# Fitting a nanobody to the strands and helix of an allophanate hydrolase domain

A protein surface that mixes exposed backbone, nonpolar patches and acidic side chains poses a chemical problem: a binder has to cover the greasy parts without leaving polar groups buried and unpaired. The target here, an allophanate hydrolase C-terminal domain-containing protein, offered such a site across several strands and a nearby helix.

Target sequence: MTDKPEKITVFICGSALRGQPDNQNLQDADFLGAAATAPIYRLHAVKDGWHPGIYEVETGGISIPGELYAMTPEQYEYLKDNEPPHMYPHAVQLGDGGTAIAFLYPKDLIDEYGWPDISTHGGWAAYKAATV

Starting nanobody sequence: QVQLVESGGGVVQPGRSLRLSCAASGFIFSMSDMGWYRQAPGKQRELVASIYQVLGRRNYADSVKGRFTISRDNSKNTMYLQMNSLKPEDTAVYYCARLRYRGLTHEYVPDDWGQGTQVTVSS

Structure prediction before any mutation:
């Protein structure tokens, strides 16, 4: 007997957003709508703007705009396997008080390599549009 | 202030069971990765089991697989370790820990510790 897999809610804020180059990595996942994180995160441009890196802070955070998707475990594993190096899954707090899984970037790597803080640009899509 | 308080240790005969609890405060428990470690006399502290907030995934040391079960109750800010079929080699001080991912080493490492609870398995 096969149990139906629980859907996984994933928050997307970077290159897999609609209109961005890696959107196909979401496959046929159900789009749930626009969303934003609670104001406890910072956003950096990793490797000359190849992809975003976000991490949680205790103070001085901002809300990161993005999108929510419902995924099967198979869709989630595909997305995870196609993330850039060093991205890791972690819960994020949403502005409405809910949670979702997102892919964070380790702050120790940001500190080591000096990836620029782009938190004031209003999100990844806005950053990319401004830096054409 | 992060506080982690273990309880439930004791002295038991081989083959019996114990359940450890770790009461947490000072951080958002439901969004944290957690682990149980143990330290036997004269040995280094070793990972026993870990539980991750993403999908509730769990990991176990080979020596305890099938005997120990890690779990969490987010409504009580409490992590548990159910220890069945205890053996003398499980004798150790058991610690709970909050885990943090470190990108430079590609691993989850303990970042905060409890004070520990003694488990002694002897005939």
């Amino acid at each position: 007997m096969t149990d139906k897999p629980e859907k996984i809610t994933v928050f997307i804020c970077g290159s897999a957003l609609r209109g961005q180059p890696d959107n196909q990595n979401l496959q046929d996942a159900d789009f749930l709508g626009a969303a934003a994180t609670a104001p406890i995160y910072r956003l950096h441009a990793v490797k000359d703007g190849w992809h975003p890196g976000i991490y949680e802070v205790e103070t001085g955070g901002i809300s990161i705009p993005g999108e929510l998707y419902a995924m099967t475990p198979e869709q989630y594993e595909y997305l995870k396997d196609n993330e850039p190096p060093h991205m890791y899954p972690h819960a994020v707090q949403l502005g409405d008080g809910g949670t979702a899984i997102a892919f964070l970037y380790p702050k120790d790597l940001i500190d080591e390599y000096g990836w620029p803080d782009i938190s004031t640009h209003g999100g990844w899509a806005a950053y990319k549009a401004a830096t054409v | 202030q992060v506080q982690l308080v273990e309880s439930g240790g004791g002295v038991v005969q081989p083959g019996r069971s114990l359940r450890l609890s770790c009461a947490a405060s000072g951080f958002i428990f439901s969004m944290s990765d957690m682990g149980w470690y143990r330290q036997a006399p004269g040995k280094q502290r070793e990972l026993v089991a870990s539980i991750y907030q993403v999908l509730g995934r769990r990991n176990y040391a080979d020596s305890v697989k099938g005997r120990f079960t890690i779990s969490r109750d987010n409504s009580k800010n409490t992590m548990y370790l159910q220890m069945n079929s205890l053996k003398p080699e499980d004798t150790a001080v058991y610690y709970c820990a909050r885990l943090r991912y470190r990108g430079l080493t590609h691993e989850y490492v303990p970042d905060d510790w409890g004070q520990g609870t003694q488990v002694t398995v002897s005939s």

Every structure and every verdict on binding came from a computed interface, not from measurement. Residues are numbered sequentially along each chain, not by an antibody scheme.

In the starting model, the binder's CDR1 and CDR2 loops lay along the target strand running from Tyr88 to Gln93. Binder Leu55 rested on target Ile8, Tyr76 and Ile101, while CDR3 reached the target helix bearing Asp108, Leu109 and Glu112. Each trial mutated the running best and was compared with it.

## CDR2 and the rim of CDR3

Trial 1 made V54H in CDR2, where the valine sat against target Pro89, His90 and Ile101. The variant scored far below the starting design, and the calculation could not place it reliably. A larger, polar ring probably fitted poorly into this mostly nonpolar space.

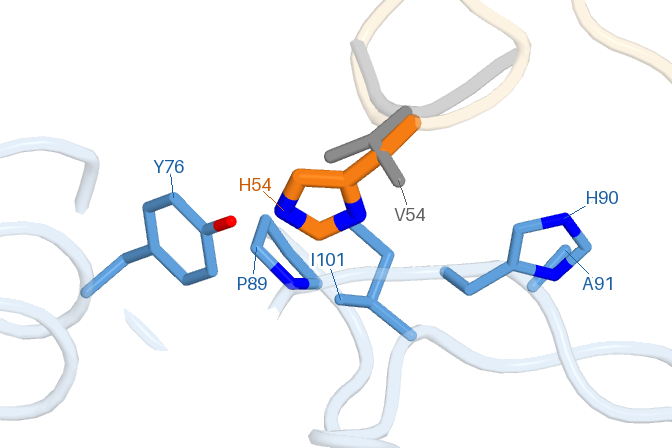
V54H, with the old side chain in gray, the new one in orange and target residues, including Pro89, His90 and Ile101, in blue. Only one of the repeated predictions is pictured each time, with dashes for its possible hydrogen bonds; only those that persist from model to model count as bonds in the text.

Trial 2 introduced H106D in CDR3, replacing a histidine that only grazed target His86. Predicted affinity increased, and the variant became the running best. The aspartate had no persistent target contact in this model, and binder Gln53 lost its packing against target Ala91. A carboxylate may suit the neighborhood of a histidine, but these contacts did not explain the gain.

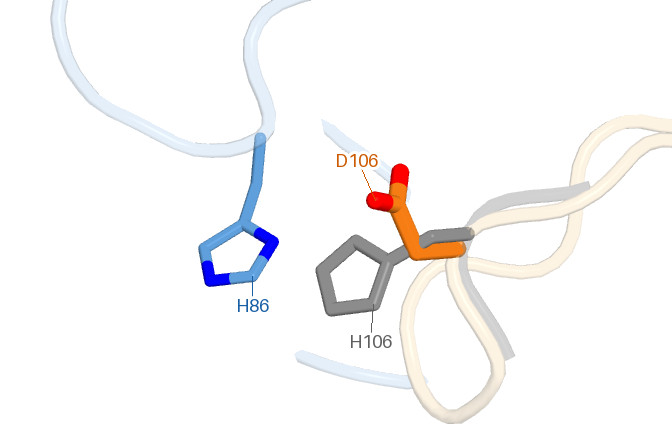
H106D beside target His86.

## Along the target strand

Trial 3 combined M31H/Q53H. Binder Met31, in CDR1, lay across target Ala91, Val92 and Gln93 and made a backbone hydrogen bond to His90. Binder Gln53 touched that histidine and hydrogen-bonded to the Ala91 backbone. The pair was strongly disfavored by the calculation, which gave no dependable binding geometry. Rigid imidazoles may have followed the strand less well than flexible side chains, though neither mutation could be blamed individually.

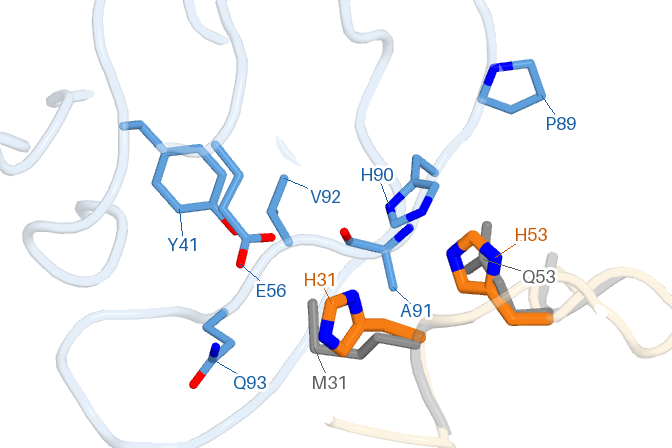
M31H/Q53H with target His90, Ala91, Val92 and Gln93.

## CDR3 between strand and helix

In trial 4, Y101N replaced a binder tyrosine that leaned on target Tyr88 and Pro106. The variant underperformed the running best by a wide margin in silico, and its position on the target was uncertain. Aromatic and proline rings make good packing partners for tyrosine, and the short asparagine presumably could not match its shape or reach.

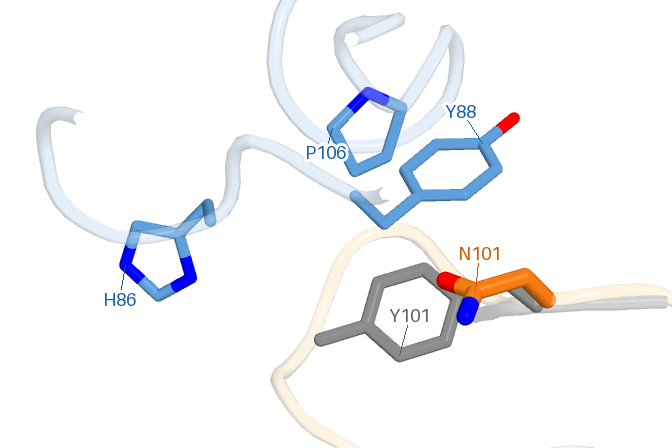
Y101N near target Tyr88 and Pro106.

Trial 5 tested G103Y, at a binder glycine whose backbone hydrogen-bonded to target Asp108. Predicted affinity decreased sharply, and no convincing complex emerged. Glycine permits close approaches and backbone angles that other residues resist, so a side chain may have disturbed this turn of the loop.

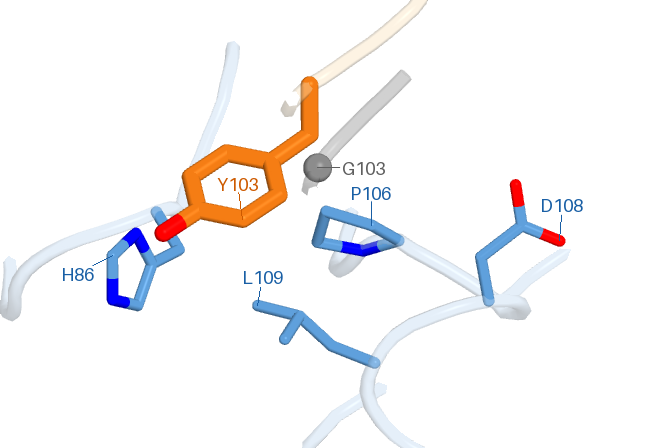
G103Y with target Pro106, Asp108 and Leu109.

Trial 6 put serine at the same glycine facing target Asp108, as G103S. It scored far below the running best and also lacked a trustworthy placement. Since a small side chain fared badly along with a large one, the likely requirement was glycine itself.

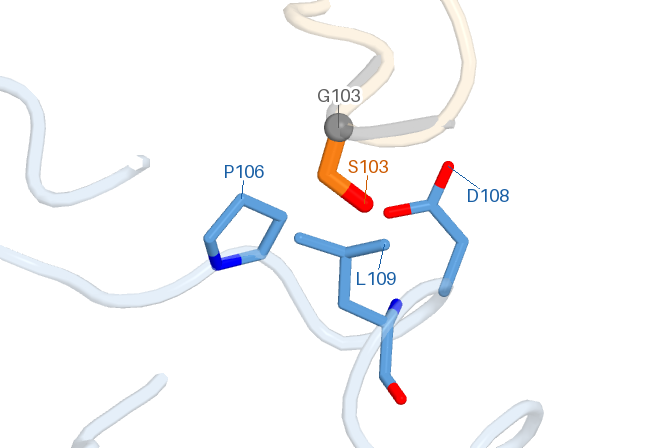
G103S with target Pro106, Asp108 and Leu109.

## The loops around target Tyr88 to Gln93

Trial 7 made M31S, shortening the binder methionine that covered target Ala91, Val92 and Gln93. The modelled interface deteriorated severely, leaving no reliable contacts to inspect. Serine could in principle keep the backbone hydrogen bond to target His90, which suggested that the packing of the long methionine side chain mattered.

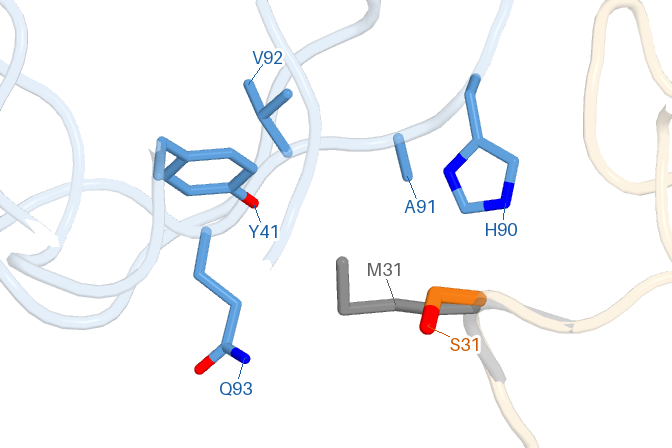
M31S alongside target His90, Ala91, Val92 and Gln93.

Trial 8, Y108Q, exchanged a CDR3 tyrosine that made only glancing contact with target Tyr88 and Pro89. The calculation heavily disfavored it and could not settle on a bound arrangement. Such light contact did not account for so large a loss. One possibility was that the ring supported the conformation of CDR3.

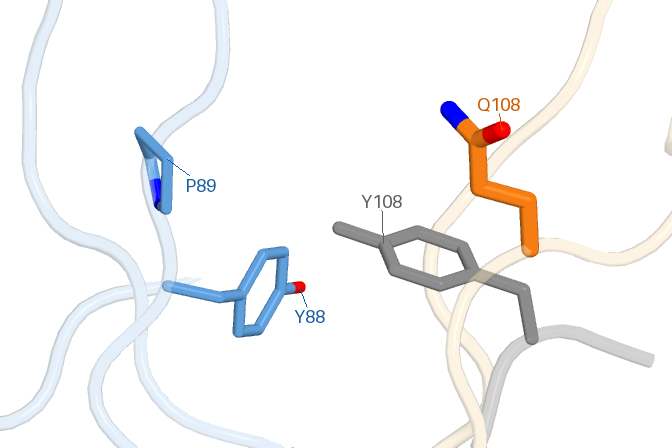
Y108Q near target Tyr88 and Pro89.

Trial 9 paired Q53T/V54A in CDR2. The glutamine had touched target His90 and bonded to the Ala91 backbone, while the valine had rested on target Pro89, His90 and Ile101. This variant far outperformed the running best in silico, and both mutations were carried forward with H106D.

Binder Thr53 kept the hydrogen bond to the target Ala91 backbone and also packed against that residue. Binder Ala54 stayed on target Pro89, and binder Leu55 recovered the contact with target Ile101 seen at the start. Smaller side chains plausibly let the loop settle more snugly against the strand, but the gain could be assigned only to the pair.

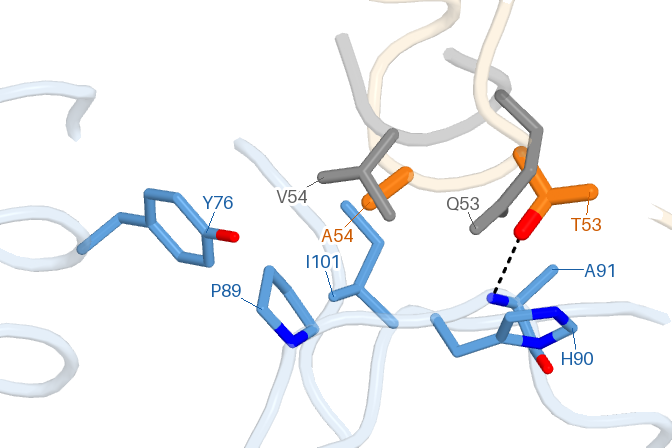
Q53T/V54A with target Pro89, His90, Ala91 and Ile101.

Trial 10 brought D33T to CDR1, where the aspartate just brushed target His90. Predicted affinity decreased steeply, and the binder's placement became unreliable. The contacts offered little explanation, although losing the charge or adding a branched side chain might have altered the neighboring loops.

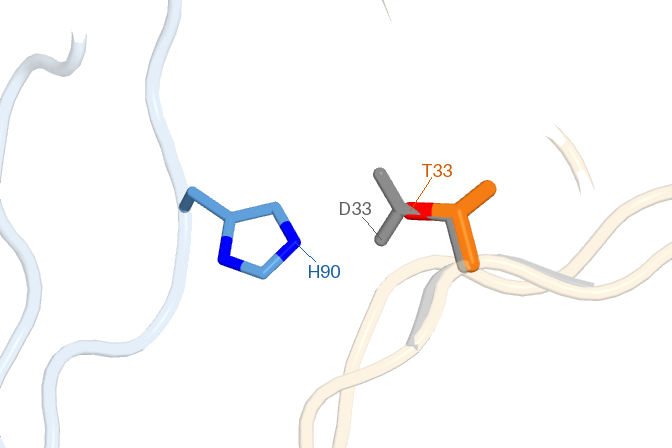
D33T beside target His90.

Trial 11 tried Y101L at the binder tyrosine lying against target Tyr88 and Pro106. The result scored far below the running best, with no well-defined complex. Hydrophobicity alone was apparently insufficient, as leucine offered neither the flat ring nor the polar tip of tyrosine.

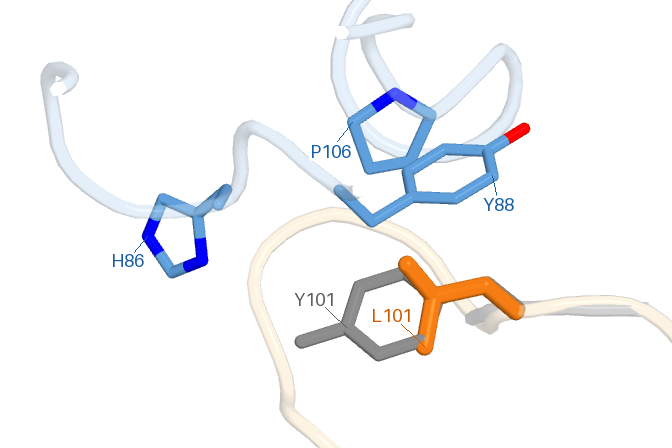
Y101L near target Tyr88 and Pro106.

Trial 12 joined M31F/T53H. In the running best, the methionine touched target Thr99 as well as Ala91, Val92 and Gln93, and the threonine both packed on and hydrogen-bonded to Ala91. The modelled interface deteriorated greatly, and no credible pose remained. As in trial 3, rings at both positions may have crowded the strand, but their separate effects were unknown.

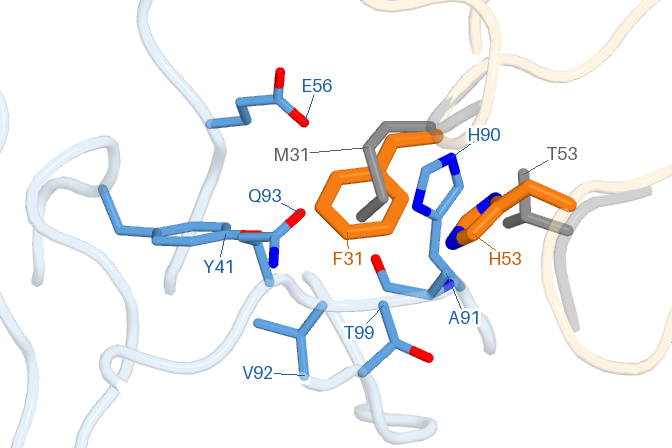
M31F/T53H with target Ala91, Val92, Gln93 and Thr99.

## The outer edge of CDR1

Trial 13 made I28E, at a binder isoleucine that skimmed target Glu56. The mutation was favored by the calculation and joined the running best. The new glutamate held no consistent contact with the target, so the contacts left the gain unexplained, especially with another acid nearby. A charged residue may simply have suited an exposed position better than a nonpolar one.

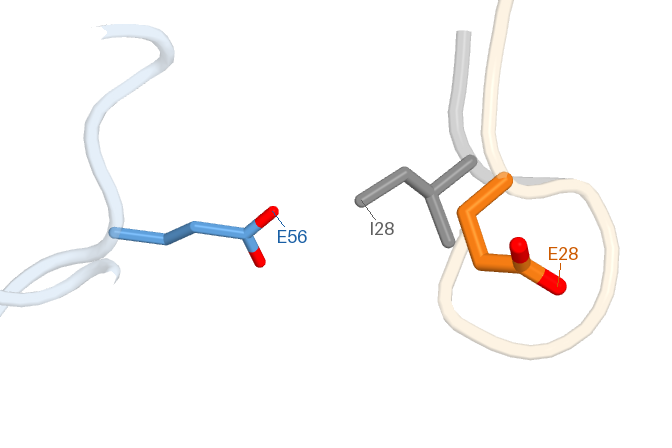
I28E near target Glu56.

## CDR3 beside target His86 and Tyr88

In trial 14, Y101E placed an acid where the binder tyrosine met target Tyr88 and Pro106. The variant underperformed badly in silico and could not be positioned with confidence. A carboxylate is costly to remove from water, and it probably could not replace tyrosine's fit against these rings.

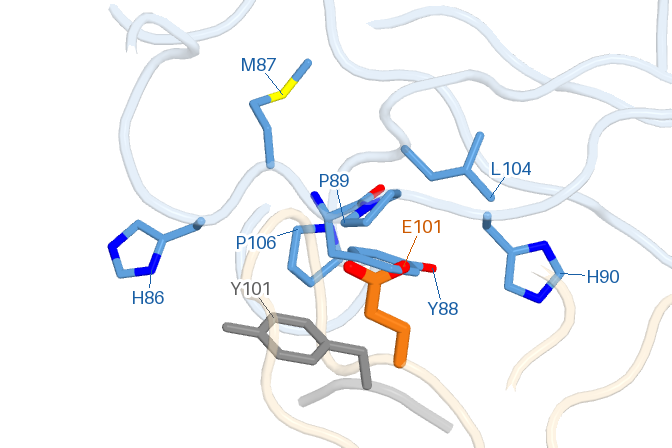
Y101E with target His86, Tyr88, Pro89 and Pro106.

Trial 15 applied D106L to the binder aspartate, which in the model of the running best now hydrogen-bonded to target His86. Predicted affinity decreased by a large amount, and the bound geometry was unresolved. Leucine's side chain could not form that bond. Together with trial 2, this suggested a preference for a small polar partner beside the histidine.

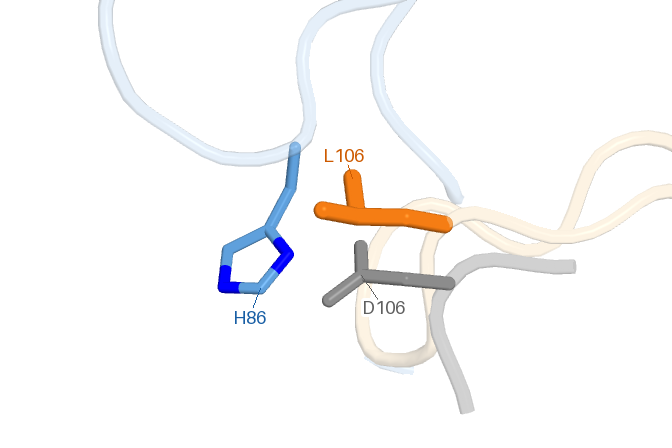
D106L beside target His86.

Trial 16, Y101F, removed only the hydroxyl from the binder ring that rested on target Tyr88 and Pro106. The variant scored far below the running best. The binder shifted, and its Phe101 lay against target Pro89 and Ile101 instead. Binder Met31 lost its backbone hydrogen bond to target His90, while binder Thr53 and Ala54 lost their packing on target Ala91 and Ile101, respectively. The hydroxyl may have helped set the ring's position, although no hydrogen bond from it to the target had been seen.

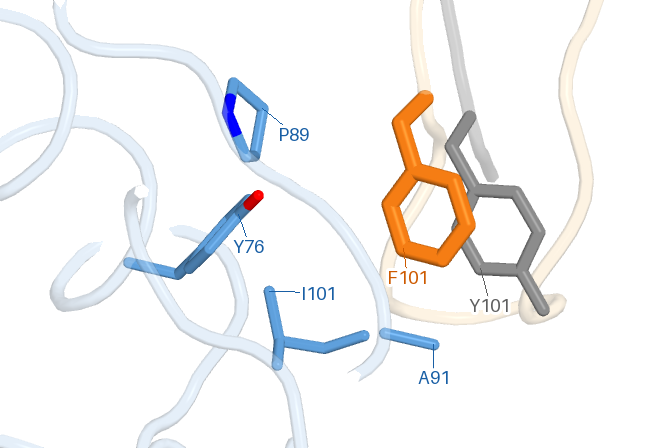
Y101F with target Tyr76, Pro89, Ala91 and Ile101.

## The whole interface

The best design overall was that of trial 13, carrying I28E/Q53T/V54A/H106D. It scored far above the start, and its interface was predicted with confidence.

Final sequence: QVQLVESGGGVVQPGRSLRLSCAASGFEFSMSDMGWYRQAPGKQRELVASIYTALGRRNYADSVKGRFTISRDNSKNTMYLQMNSLKPEDTAVYYCARLRYRGLTDEYVPDDWGQGTQVTVSS

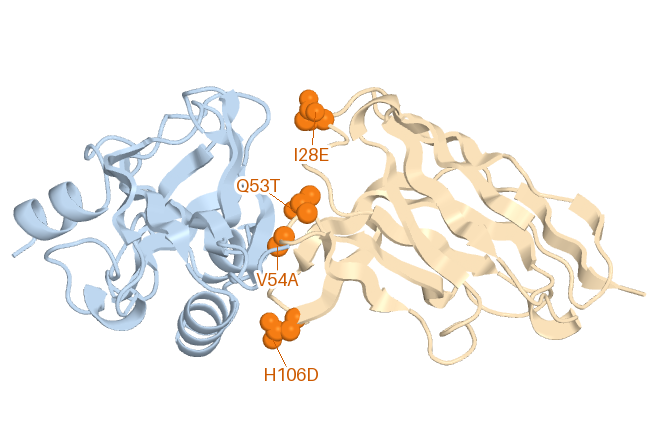
The final complex, with the target in pale blue, the binder in pale orange and the side chains that differ from the start as orange spheres.

Along the target strand, the predictions favored a long, flexible methionine at binder position 31, covering target Ala91 to Gln93. They also favored a compact pair in CDR2, with Thr53 bonding to the target Ala91 backbone and Ala54 touching target Pro89 and Ile101. Binder Leu55, which was never varied, covered the adjacent nonpolar patch.

In CDR3, they favored tyrosine specifically at 101, glycine at 103 and an aspartate at 106 facing target His86. In the final model, binder Arg102 formed a salt bridge with target Asp108, which also bonded to the backbones of binder Gly103 and Leu104, and that leucine's side chain lay along the helix. Positions 102 and 104 were not tested. At the margins, the predictions favored glutamate at binder position 28 and the retention of binder Asp33 and Tyr108, despite their faint contacts.

On the same computed evidence, the binder changes to avoid were histidine at 54, rings at 31 and 53 together, serine at 31, a side chain at 103, leucine at 106 and every tested substitute for Tyr101, even phenylalanine.